# Side-chain swaps in a minibinder against a molybdate-binding protein

A lone tryptophan stands among the serines, asparagines and arginines of a largely polar site on the target, the substrate-binding protein of a molybdate ABC transporter from Vibrionales.

Target sequence: MLKKVITTSVISMLCISLNAQANVKIYSASSLTNVMNVLLAEFKTTSDTDVLPIYGGSSSLARQIERGAPADLFISANESWMQHLVKRGSVLQENVFPFTQNQLVLIAPKTSTLEPFAIEDIRDWQTNIGKGRLAIGNPQAVPAGIYARQTLQSLNVWNAMKSLTAPTSNVRMTLALVERGEAPLGIVYKTDALQSKNVQLITEFASTSHDPIRYPLAIVNTSPESLELAAFLQSEKAQEILIQFGFNSLAQ

Starting 68-residue minibinder: MTELEREFEELLDALDAYSEEKIPGEFPPADSPEEMLAQLQKYVDAGIADPELLEFVAAFKELIAKQQ

Folding the sequences together gives this model.
Amino acid sequence: MLKKVITTSVISMLCISLNAQANVKIYSASSLTNVMNVLLAEFKTTSDTDVLPIYGGSSSLARQIERGAPADLFISANESWMQHLVKRGSVLQENVFPFTQNQLVLIAPKTSTLEPFAIEDIRDWQTNIGKGRLAIGNPQAVPAGIYARQTLQSLNVWNAMKSLTAPTSNVRMTLALVERGEAPLGIVYKTDALQSKNVQLITEFASTSHDPIRYPLAIVNTSPESLELAAFLQSEKAQEILIQFGFNSLAQ
Amino acid sequence: MTELEREFEELLDALDAYSEEKIPGEFPPADSPEEMLAQLQKYVDAGIADPELLEFVAAFKELIAKQQ
């Protein structure tokens, strides 16, 4: 009777311990919220590990981690905030991995009858813009606009096009101008274009036409559960889901 | 942590909240008030000068002045 009670107590303690260890905290850039929720749902089909996503701006999340927030994984919307954590000693460079990339696309209003055109030909740009302007993020300050300038420079059309732009304060405003038909064309991220119901994609710019738009992943805490989730996020299945949302395979 | 370092961190927290609303993830890391002011000034020089952004510019200028 006493041996049975002791054995039962040990089994009960082990079960409680297993349940208490299931929570993995992934700090993820808020721009990844929709795809991350799908990725975590897929992960749950093959793992009992509980995952808690914490979404925010990369600057806010990185500064929280630097101050000791209990992140297990971190995915940044840019390399600069990840490298900040490496510089400050919150993350080891050897625990930083590529996760995904974005690219630029040319969009028009959903109602536009515009066809894909020769994006290396200034006359085609002038014809298809007509009396309107090309909506881009401000090419001197806004990252999406800086990328757009790089792309147009790589096509040898920037010098002619820069006077035909409608610069915006952020990529969301660029998308909105095209959605409302206030600009006949715009340059945004592919992920923005695919999430909108009010624009159509005219062409994809080569990912080599601009600096890489990378989303790095860090393993902040190297627990077995964190490593399991990180391996899934780098899997072929995870990459298929990312492509459906408009992210690209990592370029070599 | 010094009082100036605390004030800098508090300004950065407020700026993070502003940027998440208006300009998500657009400001790179800054290790000093001077570096952050330089980044904000790029937006102002480009003609992006909403009242809240200008208040941050003034706040970082004041913090820099206190370091004298």

That tryptophan, Trp81, meets a loop of the binder. The binder's first helix turns acidic side chains toward target Arg63 and Arg67, while its second helix lies by target Asn138 and Ala141.

All structures and changes in binding here come from computation, not experiment. Each candidate is built on and compared with the parent sequence, meaning the best design so far.

## Pro29Gly

Binder Pro29, in the loop after the first helix, rests against target Ser80, Trp81 and His84. Swapping it for glycine gives a far poorer predicted binder, with no reliable placement on the target. Glycine probably costs both the ring's packing surface and its restraint on the backbone.

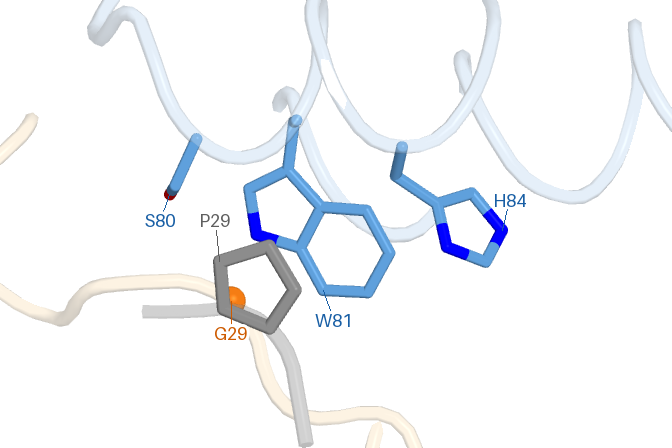
Pro29Gly beside target Ser80, Trp81 and His84, with the old side chain gray, the new one orange and target residues blue. The close-ups each come from a single predicted structure, whose polar contacts are dashed; some don't hold up in repeat predictions, and the text doesn't count them.

## Asp31Glu

Further along the binder loop, Asp31 forms salt bridges with target Lys87 and Arg88. With glutamate here, the candidate ranks about the same and is not kept. Both bridges persist, suggesting that these long, flexible partners accommodate an extra methylene.

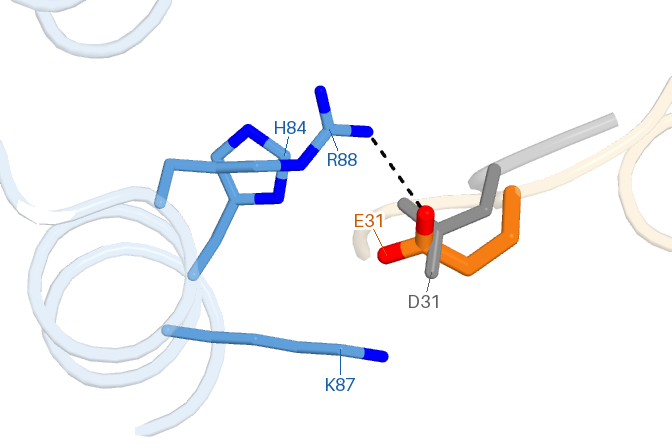
Asp31Glu with target His84, Lys87 and Arg88.

## Pro29Ile

Isoleucine replaces the binder proline that lies on target Ser80, Trp81 and His84. The swap is predicted to be very harmful, and the modelled complex becomes uncertain. Since a branched hydrocarbon fails as glycine does, proline's particular shape or backbone constraint likely matters more than hydrophobicity alone.

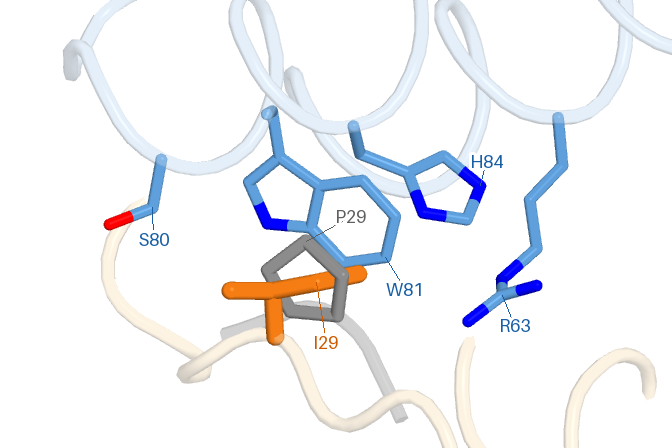
Pro29Ile with target Arg63, Ser80, Trp81 and His84.

## Glu20Arg/Glu21Ala

In the binder's first helix, Glu20 touches target Gly57 and hydrogen-bonds to its backbone, while Glu21 only grazes target Arg172. Changed to arginine and alanine, the pair ranks far worse.

Arg20 still touches Gly57 but trades that hydrogen bond for a backbone one to Arg172, and Ala21 remains peripheral. Removing two acids and adding a base may suit this arginine-rich site poorly, though neither swap can be blamed individually.

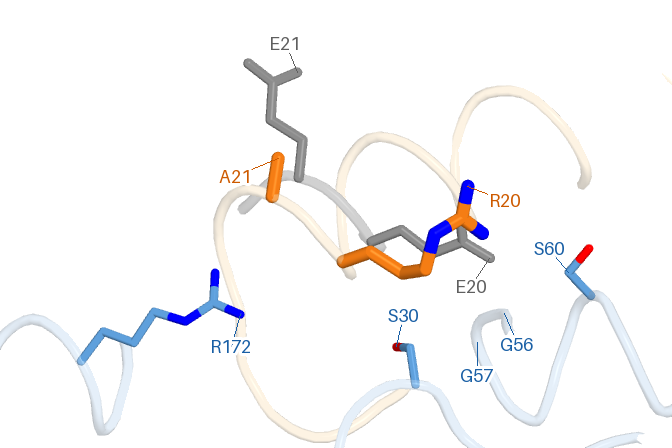
Glu20Arg/Glu21Ala with target Ser30, Gly56, Gly57, Ser60 and Arg172.

## Glu26Ser

Glu26, in the binder loop, leans on target Pro143. Serine in its place makes a poorer predicted binder.

The short side chain hardly reaches Pro143. Binder Glu9 and Asp13 also lose their salt bridges to target Arg63, and binder Pro24 comes off target Arg172. Losing the acid may therefore shift how the whole binder sits.

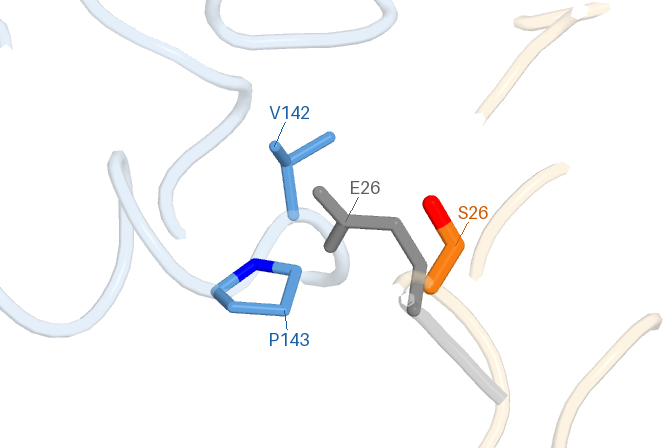
Glu26Ser near target Val142 and Pro143.

## Ala46Ser

Ala46, in the binder's second helix, makes a backbone hydrogen bond to target Asn138. A swap to serine is predicted to be harmless but no improvement, so alanine stays.

Ser46 keeps the bond and touches target Gln140, while binder Leu12 gains a backbone hydrogen bond to target Arg63. These extra contacts apparently add little.

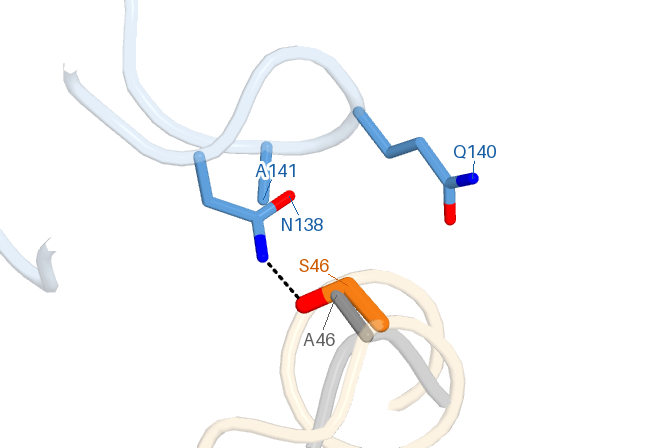
Ala46Ser with target Asn138, Gln140 and Ala141.

## Ile23Leu/Pro24Gly

Where the binder's first helix gives way to the loop, Ile23 brushes target Ser169 and Pro24 sits against target Arg172. With leucine and glycine there, the candidate ranks better and becomes the parent sequence.

Leu23 settles on target Asn170, Gly24 scarcely meets Arg172, and binder Lys22 loses its backbone bond to Asn170. Binder Glu26 now touches target Ser59 and hydrogen-bonds to target Asn78. The loop may be reseating, but the credit belongs to the two swaps together.

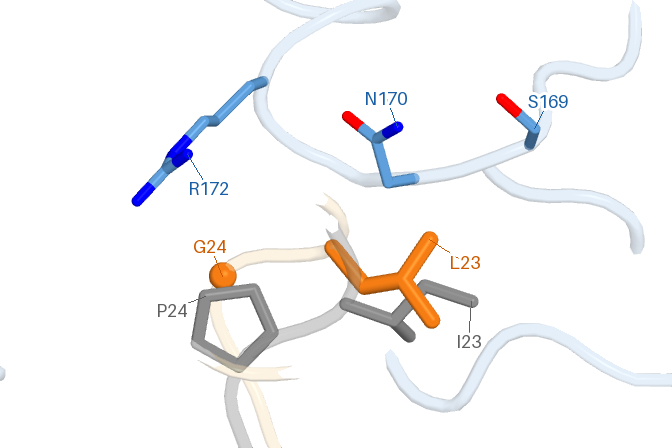
Ile23Leu/Pro24Gly with target Ser169, Asn170 and Arg172.

## Glu26Ala

Binder Glu26 now lies against target Ser58 and Ser59, hydrogen-bonding to Asn78 and to both the side chain and backbone of Ser58. Trimming it to alanine is predicted to be severely harmful. No dependable complex emerges, plausibly because a methyl group cannot make any of those bonds.

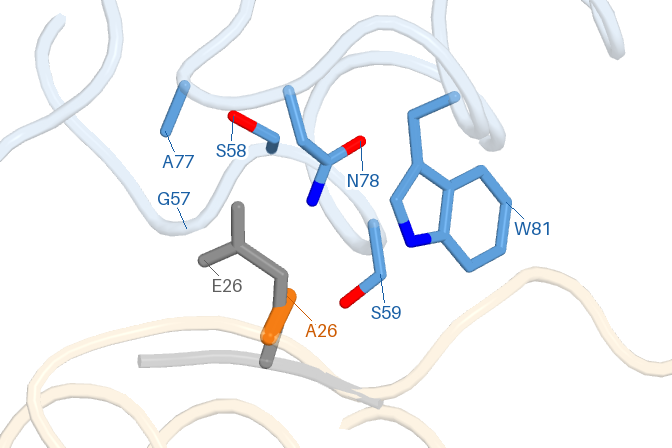
Glu26Ala with target Ser58, Ser59, Asn78 and Trp81.

## Asp31Trp

This candidate puts tryptophan in place of binder Asp31, the loop's partner for target Lys87 and Arg88. It ranks far worse, and its position on the target is unresolved. Given that glutamate is tolerated, the lost charge is a likely cause, although the bulky ring could contribute.

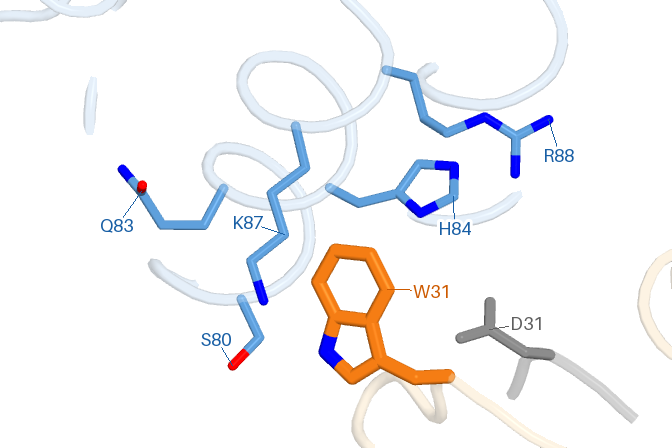
Asp31Trp with target Ser80, Gln83, His84, Lys87 and Arg88.

## Tyr43Arg

Tyr43, in the binder's second helix, covers target Ala141. The arginine version is a poorer predicted binder, even though it retains that contact and adds a hydrogen bond to the backbone of target Ser169. An aromatic ring probably suits this small nonpolar patch better than a charged group does.

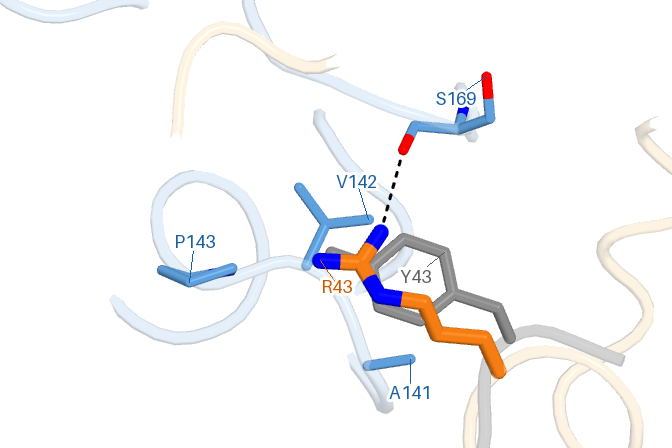
Tyr43Arg with target Ala141, Val142, Pro143 and Ser169.

## Glu26Asp

Binder Glu26, which touches target Ser59 and bonds to Ser58 and Asn78, is shortened by one methylene. The swap is predicted to be helpful and joins the parent sequence.

Asp26 hydrogen-bonds to the backbones of both serines, and also to target Asn78 and Trp81. Backbone NH groups are good partners for a carboxylate, and the shorter, less flexible acid seems to fit this cluster of donors more closely.

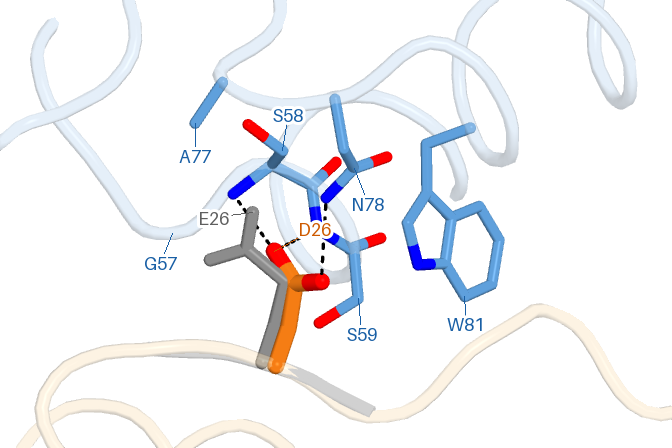
Glu26Asp with target Ser58, Ser59, Asn78 and Trp81.

## Asp31Glu

In the current parent sequence, loop residue Asp31 still bridges target Lys87 and Arg88. Lengthening it to glutamate again leaves the ranking essentially unchanged, and aspartate stays.

Glu31 pairs only with Lys87. Binder Asp26 gains contact with target Ser58 and a hydrogen bond to Ser59, but loses its bond to Trp81. The gains and losses may roughly cancel.

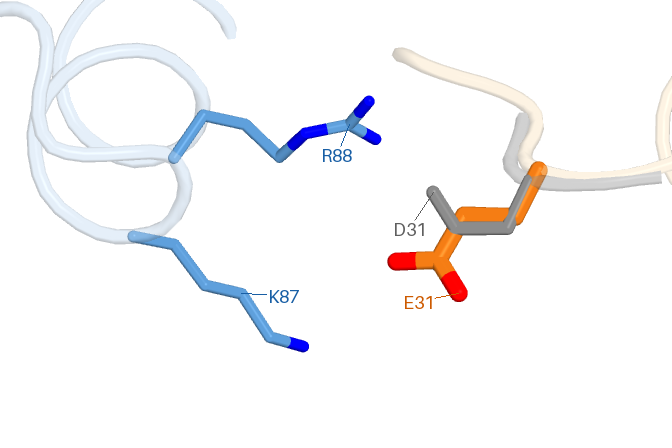
Asp31Glu beside target Lys87 and Arg88.

## Pro51Glu

Pro51, in the binder's third helix, has no lasting contact with the target. Glutamate here yields a better predicted binder, which becomes the parent sequence.

Glu51 has no steady target partner either. Elsewhere, binder Leu23 picks up contact with target Asn170 again and binder Tyr43 reaches target Val142, while binder Ala46 loses its bond to target Asn138. Local contacts do not explain the result, though removing a proline might alter how the helices settle.

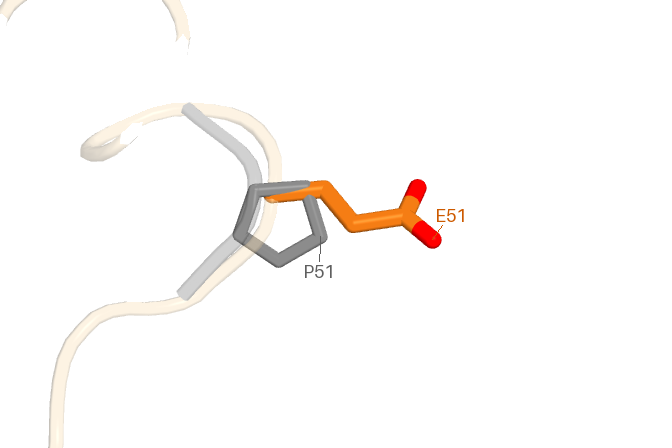
Pro51Glu, with no target residue near enough to draw.

## Asp26Asn/Tyr43Arg

Asparagine replaces binder Asp26, which bonds to target Ser58, Ser59, Asn78 and Trp81, and arginine replaces binder Tyr43, which lies on target Ala141 and Val142. The candidate ranks far worse and has no trustworthy bound arrangement.

Tyr43Arg alone is predicted to be harmful in an earlier parent sequence. Neutralizing position 26 may add to the damage, but that swap is not tested alone.

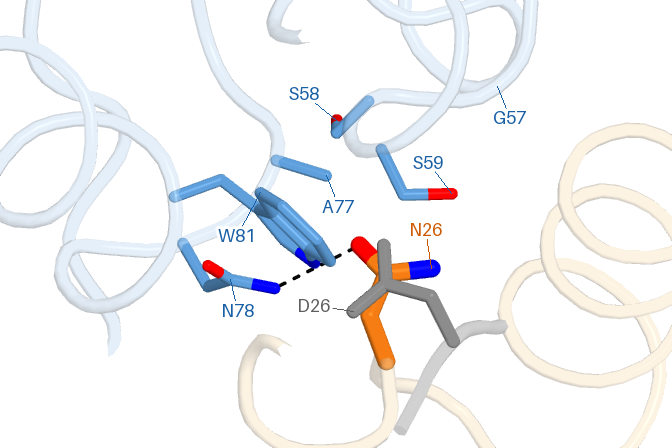
Asp26Asn with target Ser58, Ser59, Asn78 and Trp81.

## Glu9Gln/Leu23Gly

In the binder's first helix, Glu9 forms salt bridges with target Arg63 and Arg67, and Leu23 rests on target Asn170. Swapping them for glutamine and glycine is predicted to be harmful, so the parent sequence stands.

Gln9 makes only a hydrogen bond to Arg67, and Gly23 merely skims target Asn170, Val171 and Arg172. Binder Asp13 loses its bridge to Arg63, binder Glu20 switches from target Ser30 to Gly57, and binder Asp26 gains contact with target Gly57 and Ser58 but releases Trp81. Lost charge, lost packing or both could be responsible.

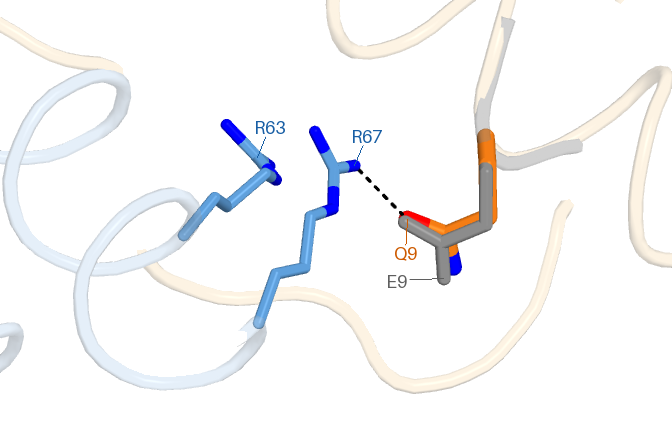
Glu9Gln with target Arg63 and Arg67.

## The resulting design

The best design carries Ile23Leu/Pro24Gly/Glu26Asp/Pro51Glu. It ranks far better than the start, and its interface is predicted with confidence.

Final sequence: MTELEREFEELLDALDAYSEEKLGGDFPPADSPEEMLAQLQKYVDAGIADEELLEFVAAFKELIAKQQ

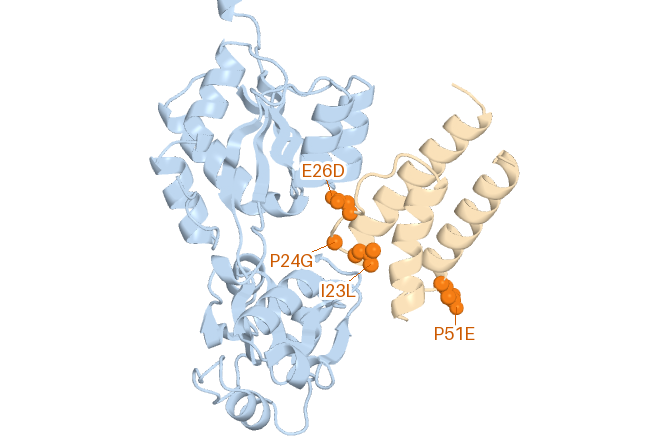
The final complex, with the target pale blue, the binder pale orange and side chains that differ from the start as orange spheres.

## What this target wants from a binder

The predictions favor a binder loop with three features: aspartate at 26 for the hydrogen-bond donors of target Ser58, Ser59, Asn78 and Trp81; proline at 29 against target Trp81 and His84; and either acid at 31 facing target Lys87 and Arg88.

Along the first helix, the favored design presents acids at 9, 13 and 16 to the target's Arg63 and Arg67 patch, and Glu20 to target Ser30. Tyrosine at 43 covers target Ala141 and Val142. Leucine at 23 with glycine at 24 is favored as a pair, and glutamate outranks proline at 51, away from the interface.

The predictions argue against glycine or isoleucine at 29, alanine or serine at 26, tryptophan at 31 and arginine at 43. Removing acids from the first helix also looks unfavorable, although that evidence comes only from paired swaps.